Side-chain replacements in a minibinder against a Caenorhabditis Smr domain

A methionine on a helix of the target, a Caenorhabditis Smr domain-containing protein, lay at the heart of this site, with an arginine-bearing loop on one side and a strand on the other. The starting design was a helical minibinder of 85 residues. All structures and outcomes here came from computational prediction, and none from experiment.

Target sequence: MPSALHVKRAPRGVPKAQRETVVKNPKFVAMEKDQLMEMSNLFAQRNKSRGEQRDKIQKAINLKVASWNDNVLLGKTKFDLHGMTPDAAVDFVLEKIKKKGNYGELTLITYREKHSTRGIPRIKMMLVDKFTGRSRCSIKEEVGNPGRLVLNLW

Starting binder: MSEEFFNSPENKEYLEEIKQRFIKLMPRIKGPDFDKELDALVEEFVDKASEGLGLSDEEREELLNEAANRLVDEALAEKIEEANR

Co-folded model of the target and the binder:
């Protein structure tokens, strides 16, 4: 793995968000396992591909993440963006703002990316860049959870 | 070990200097050299801050990874705070 310099874990001793987790529905757990396996396979296929084929696989990844949000999580205000390209993640959020209207609170789950050289959170960086300075908009880290951004629109 | 390293007042001040240089790099996140320049900043910090400590390769790698995470997290927090002022 080219990620010899990666740090995998968030700051130690901060499991607050972990403690809010209730026992998940077994059907959802099974679906989540399938999603993770399928995503892992797609990442592997993409990493072995170049050029146009790599782009096609990445588009499939982006669509699969979007479908997970729309059809399984059924989220209107919470979105799991892991696996998307940073540009696709920004476009996805913009589309949700447009469809929902430009008001309210959105939670954007970005996770620290395991596929970058040092775990650089590129989706998070791009979202902050896109939404800081935008009128009637603020973006912040969720208190106690740096892997989640809270976007407020008014 | 790494907590003591990063909690040193001298190292905190030095990391702040490195952070300011990284903030100037952030607008070029899509550029081809972004990762290399970030790595260079992190290596500069760790190598200077750990001078004379006789770190093993493993210890150096741990500090590099933690420094990168702290640097990016702190720079993003500063950008967010600035935008919400």
């Amino acid at each position: 793995m080219p990620s010899a310099l990666h740090v995998k874990r968030a700051p130690r001793g901060v499991p607050k968000a972990q403690r809010e987790t209730v026992v998940k529905n077994p059907k959802f757990v099974a679906m989540e396992k399938d999603q993770l396996m399928e995503m892992s396979n797609l990442f592997a296929q993409r990493n072995k591909s170049r050029g146009e084929q790599r782009d096609k696989i990445q588009k499939a990844i982006n669509l699969k993440v979007a479908s997970w949000n729309d059809n399984v999580l059924l989220g209107k205000t919470k979105f799991d963006l892991h696996g998307m390209t940073p540009d696709a993640a920004v476009d996805f959020v913009l589309e949700k703002i447009k469809k929902k209207g430009n008001y309210g609170e959105l939670t954007l789950i970005t996770y620290r990316e395991k596929h970058s050289t040092r775990g650089i959170p590129r989706i998070k960086m791009m979202l902050v860049d896109k939404f800081t300075g935008r009128s009637r908009c603020s973006i912040k880290e969720e208190v106690g959870n740096p892997g989640r951004l809270v976007l407020n629109l008014w | 070990m790494s907590e003591e390293f990063f909690n040193s007042p001298e190292n905190k001040e030095y990391l702040e200097e490195i952070k300011q240089r990284f903030i100037k790099l952030m607008p070029r996140i899509k550029g081809p050299d972004f990762d290399k320049e970030l790595d260079a900043l992190v290596e500069e910090f760790v190598d200077k801050a750990s001078e004379g400590l006789g770190l093993s390769d493993e210890e150096r790698e741990e500090l590099l990874n933690e420094a990168a995470n702290r640097l990016v997290d702190e720079a993003l927090a500063e950008k967010i705070e600035e935008a919400n002022r």

The binder's Phe22, Met26, Ile29, Val72 and Leu76 surrounded that methionine, Met125, while its Asp35, Asp39, Glu43 and Asp73 paired with target arginines. Each variant made one replacement in the template, meaning the best binder so far, and was compared with it.

The replacement p.Asn84Asp changed a residue in the binder's fourth helix that hydrogen-bonded to the backbone of target Ile139. With this change, the binder was predicted to bind less strongly. Asp84 held no steady contact, binder Lys79 left target Val128, and binder Asp73 lay near the like-charged target Glu141. Aspartate lacks the amide's hydrogen-bond donor, which may explain the loss.

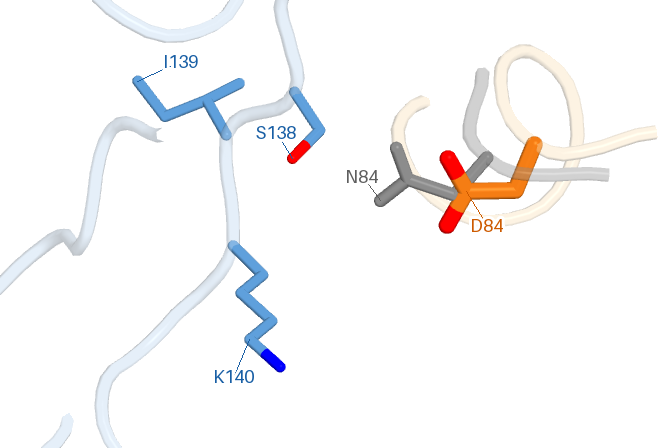
The p.Asn84Asp replacement, with the old side chain in gray, the new in orange, and target Ser138, Ile139 and Lys140 in blue. Each close-up shows one of several predicted models, with close polar atoms joined by dashes; the text goes by what most predictions agree on, which may be fewer bonds.

In the third helix, p.Phe34Met replaced a ring that only grazed target Ile120, Arg122 and Met125. The short version: likely worse binding. The model could not place this variant with confidence. The ring may have supported the binder's own core, though its light target contacts did not settle this.

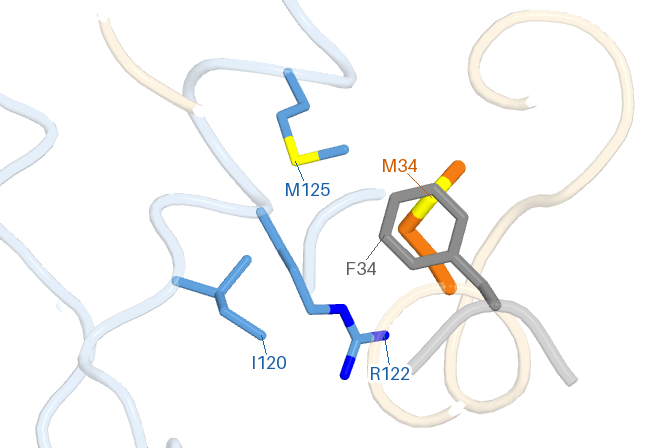
Binder p.Phe34Met beside target Ile120, Arg122 and Met125.

Asn65, in the fourth helix, brushed target Arg118 before p.Asn65Asp. The replacement left a weaker predicted binder. Asp65 only skimmed target Lys114 and Arg118, forming no salt bridge to offset its charge. Binder Ile80 gained target Ile139, but the Asn84 hydrogen bond and Lys79 packing disappeared, and binder Asp73 again neighbored target Glu141.

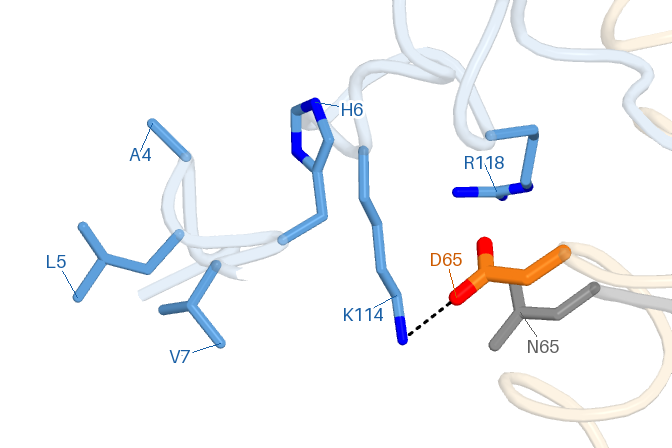
Binder p.Asn65Asp with target Lys114, Arg118 and residues Ala4 to Val7.

One turn along, p.Ala68Asp altered another residue lightly touching target Arg118. So edited, the binder was expected to hold less tightly. Asp68 made only glancing contact with target Arg118, Gly119 and Ile120, and probably paid for shedding water without finding a charge partner.

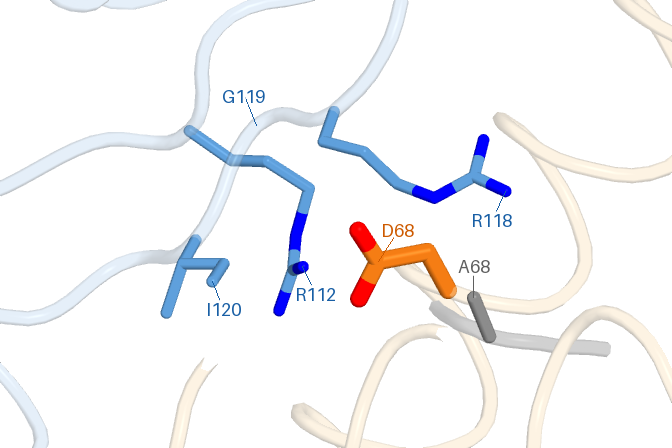
Binder p.Ala68Asp near target Arg112, Arg118, Gly119 and Ile120.

The p.Leu38Ala variant shortened a third-helix side chain resting on target Ile120. In brief, the prediction was poorer binding. Alanine still reached Ile120, but the pose shifted, binder Lys79 and Asn84 lost their contacts, and binder Asp73 approached target Glu141. Leucine's bulk seemed to help seat the whole binder.

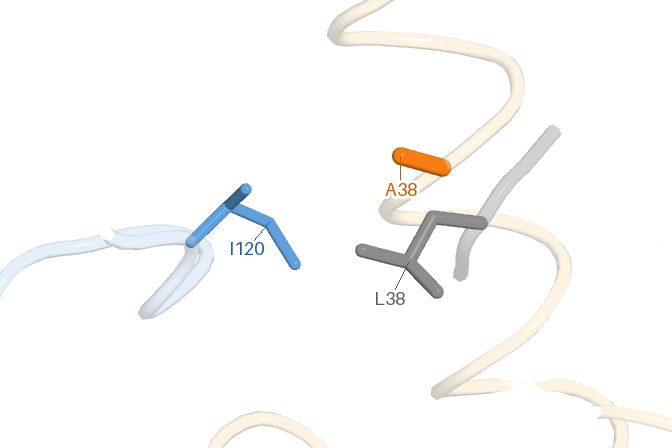
Binder p.Leu38Ala against target Ile120.

Near the end of the fourth helix, p.Ala83Ile enlarged a residue lying against target Thr132. This made the binder weaker in the model. Isoleucine touched target Val128, Phe131, Thr132, Ser138 and Ile139, and binder Asn84 gained target Ser138, while Lys79 lost its hold on target Val128. The wider contact may have reflected crowding.

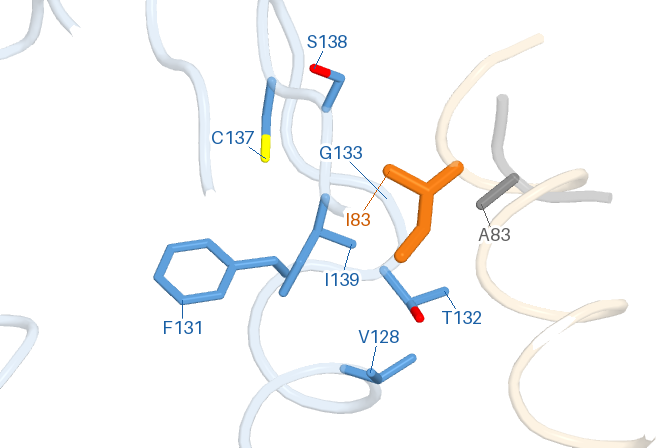
Binder p.Ala83Ile among target Val128, Phe131, Thr132, Ser138 and Ile139.

With p.Glu43Tyr, an aromatic ring replaced a third-helix acid that formed a salt bridge with target Arg118. The edited binder was predicted to bind about as strongly, and the template stayed. Tyr43 hardly reached the arginine. The bridge appeared dispensable, perhaps because binder Asp39 also paired with Arg118.

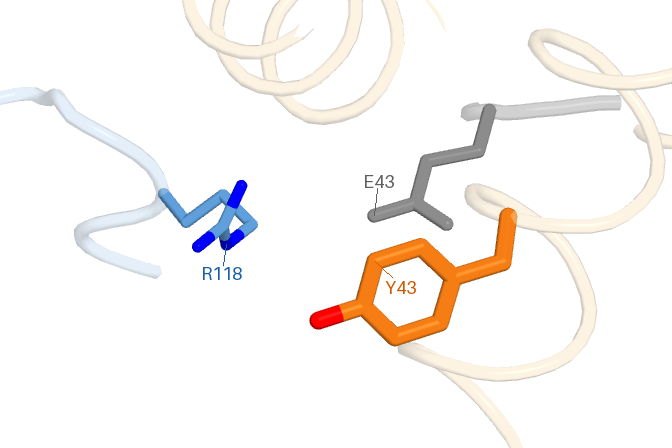
Binder p.Glu43Tyr beside target Arg118.

The p.Asp39Glu replacement lengthened that other third-helix partner of target Arg118 by a methylene. The short version: likely far better binding, so this became the template. Glu39 kept the salt bridge. Binder Asn65 now hydrogen-bonded to Arg118, binder Asn69 bonded to its backbone, and binder Val72 packed against target Ile120. The extra reach plausibly let the arginine's loop settle against the fourth helix.

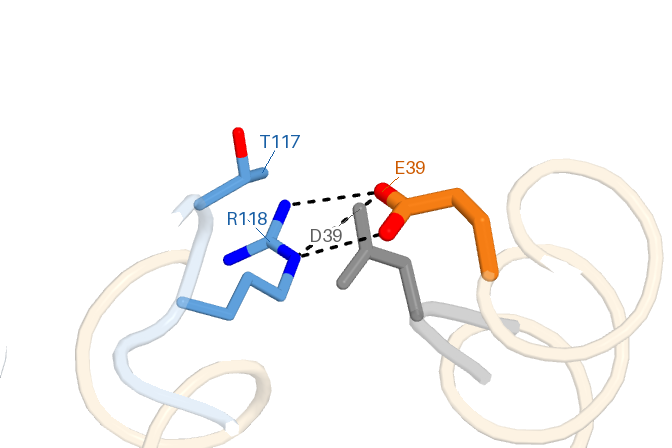
Binder p.Asp39Glu with target Thr117 and Arg118.

On the Glu39 template, p.Ile80Met changed a fourth-helix residue touching target Val128 and Lys140. It left an about equally good predicted binder and was not kept. Methionine also reached target Ile139 and Leu149, and binder Asn65 packed against target Arg118, but binder Val72 lost target Ile120. The gains and the loss may have cancelled.

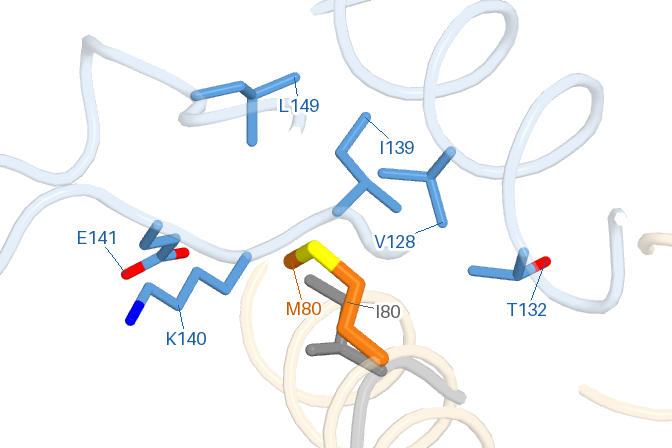
Binder p.Ile80Met with target Val128, Ile139, Lys140 and Leu149.

Leu76, on the same helix, nestled among target Lys124, Met125 and Val128 before p.Leu76Phe. With the ring installed, the binder was expected to bind far less strongly. No reliable pose emerged. Phenylalanine preserved the hydrophobic character, so its size and flat shape were the likely difficulty.

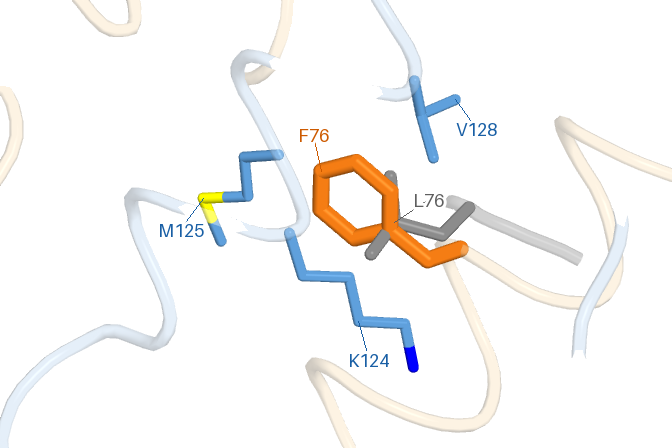
Binder p.Leu76Phe with target Lys124, Met125 and Val128.

The p.Leu76Gln variant put a flexible polar side chain against those same target residues. In short, the forecast was much worse binding. The binder's placement was again uncertain. An amide would probably have been poorly satisfied on the largely nonpolar surface that leucine covered.

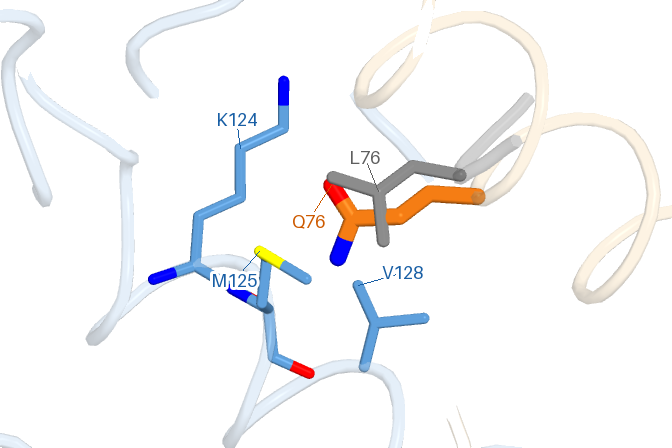
Binder p.Leu76Gln at target Lys124, Met125 and Val128.

Next, p.Asn84Leu exchanged the amide bonded to the backbone of target Ile139 for a hydrocarbon. This left a far weaker predicted binder. Leu84 found no stable contact, binder Lys79 left target Val128, and binder Asp73 sat near target Glu141. The resemblance to the aspartate variant suggested that the missing hydrogen bond was the shared problem.

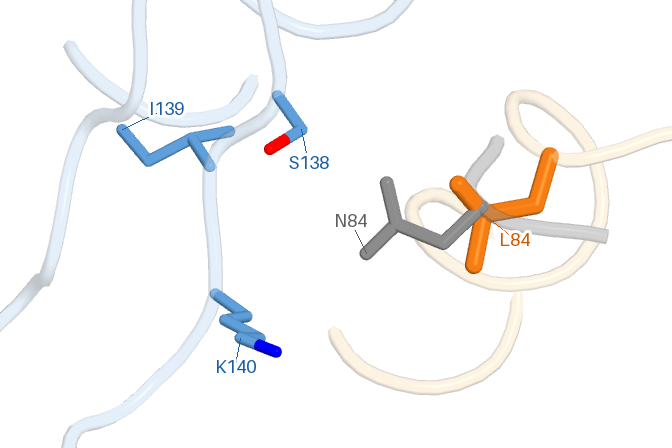
Binder p.Asn84Leu near target Ser138, Ile139 and Lys140.

The p.Asn69Tyr replacement removed a fourth-helix amide bonded to the backbone of target Arg118. Thus changed, the binder was modelled as binding about as well, and the template stood. Tyrosine leaned on target Arg112. Binder Glu39 and Asn65 packed against target Arg118, and binder Ala68 met target Ile120 as Val72 left it. New packing may have compensated for the lost bond.

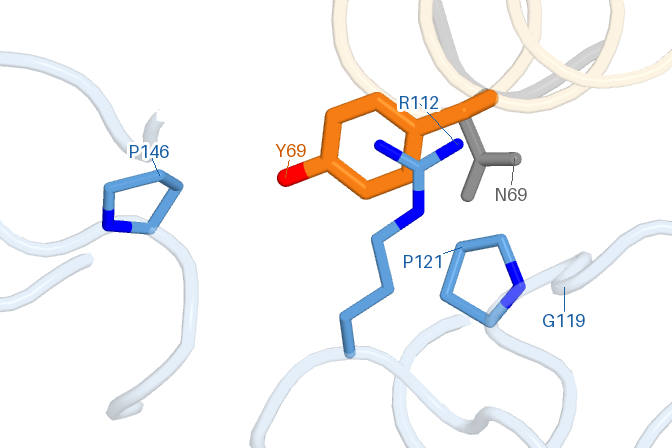
Binder p.Asn69Tyr, with the old binder laid onto the new pose, near target Arg112, Gly119, Pro121 and Pro146.

With p.Ala83Leu, a longer side chain replaced the methyl group against target Thr132. The short version: likely far worse binding. The model found no convincing arrangement. Together with the isoleucine variant, this suggested little room for bulk here.

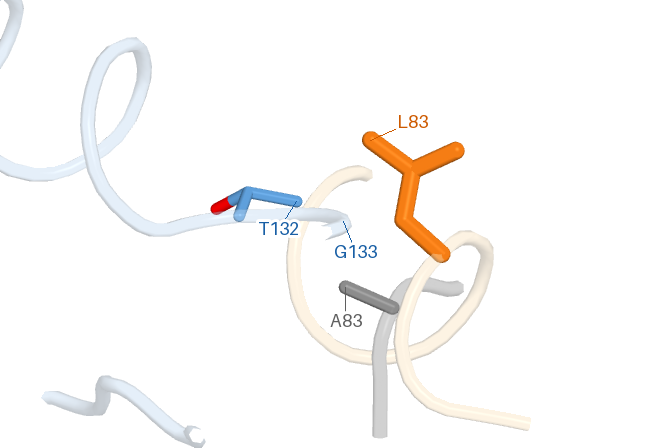
Binder p.Ala83Leu beside target Thr132 and Gly133.

The p.Asn84His variant offered a polar ring in place of the amide bonded to target Ile139. It left the binder much weaker by prediction. Histidine rested on target Ser138 without the backbone bond, and binder Lys79 lost target Val128. Polarity alone seemed insufficient without asparagine's geometry.

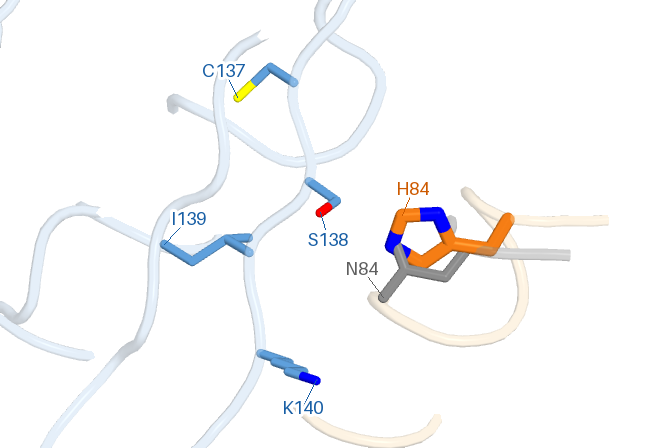
Binder p.Asn84His along target Cys137, Ser138, Ile139 and Lys140.

In p.Leu76Asn, a short amide replaced the leucine touching target Lys124, Met125 and Val128. Edited this way, the binder was predicted to bind far more weakly. No trustworthy pose was obtained. Taken with phenylalanine and glutamine, this implied that the position needed both leucine's shape and its nonpolar surface.

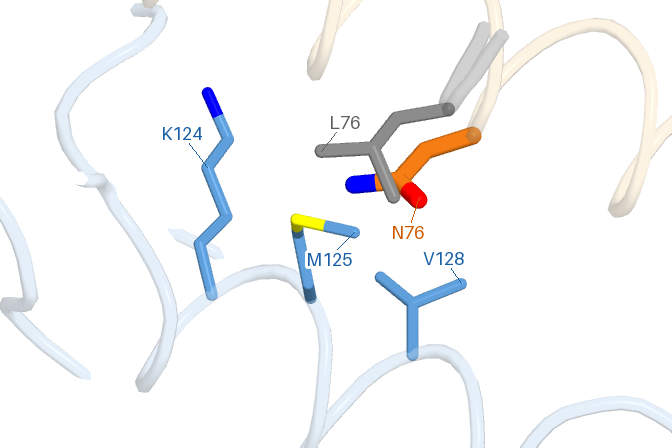
Binder p.Leu76Asn facing target Lys124, Met125 and Val128.

The p.Lys79Ile replacement changed a charged fourth-helix residue lying against target Val128. In brief, better binding was expected, and the variant became the template. Isoleucine kept Val128 and added target Thr132, while binder Asn65 and Ala68 gained packing on target Arg118 and Ile120, respectively. A branched hydrocarbon probably suited this patch better than a mobile lysine.

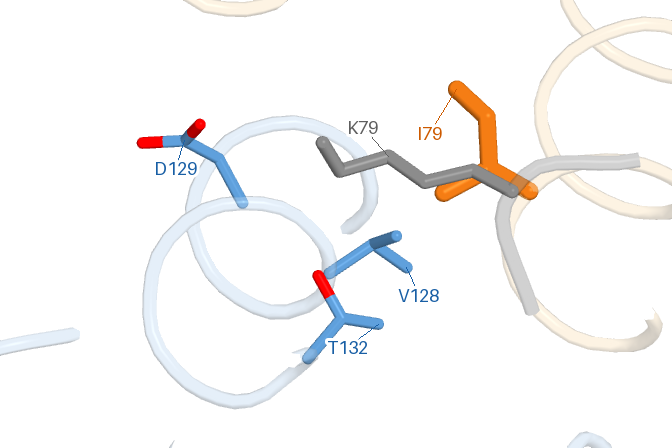
Binder p.Lys79Ile with target Val128, Asp129 and Thr132.

The best design overall carried p.Asp39Glu and p.Lys79Ile. It was predicted to bind far better than the starting binder, with a confidently modelled interface.

Final binder: MSEEFFNSPENKEYLEEIKQRFIKLMPRIKGPDFDKELEALVEEFVDKASEGLGLSDEEREELLNEAANRLVDEALAEIIEEANR

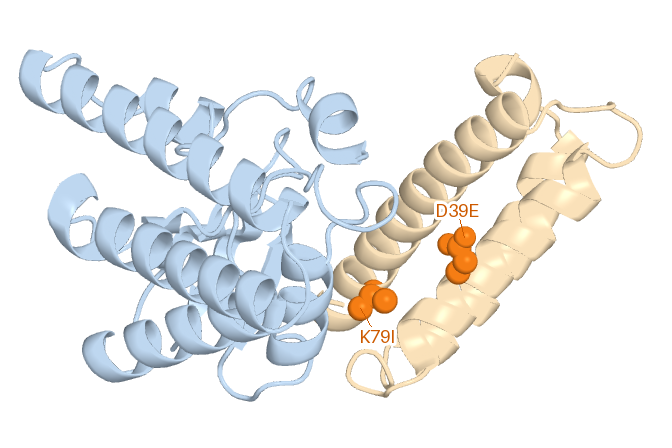
The final complex, with the target in pale blue, the binder in pale orange, and the changed side chains, Glu39 and Ile79, as orange spheres.

The predictions favored nonpolar cover over the target's helix. Binder Phe22, Met26, Ile29, Phe34 and Val72 enclosed target Met125, and Leu76 fitted among target Lys124, Met125 and Val128. They favored keeping Phe34 and Leu38, with isoleucine at binder position 79, isoleucine or methionine at 80, alanine at 83, and asparagine at 84 to bond with the target strand's backbone.

For the target's arginines, the predictions favored well-placed polar partners: binder Glu39, supported by Glu61 and Asn65, at Arg118, with Asp35 at Arg122 and Asp73 at Arg112. Binder positions 43 and 69 tolerated tyrosine. The changes to avoid were aspartate at 65 or 68, extra bulk at 83, an aromatic or amide side chain at 76, and any loss of the backbone hydrogen bond at 84.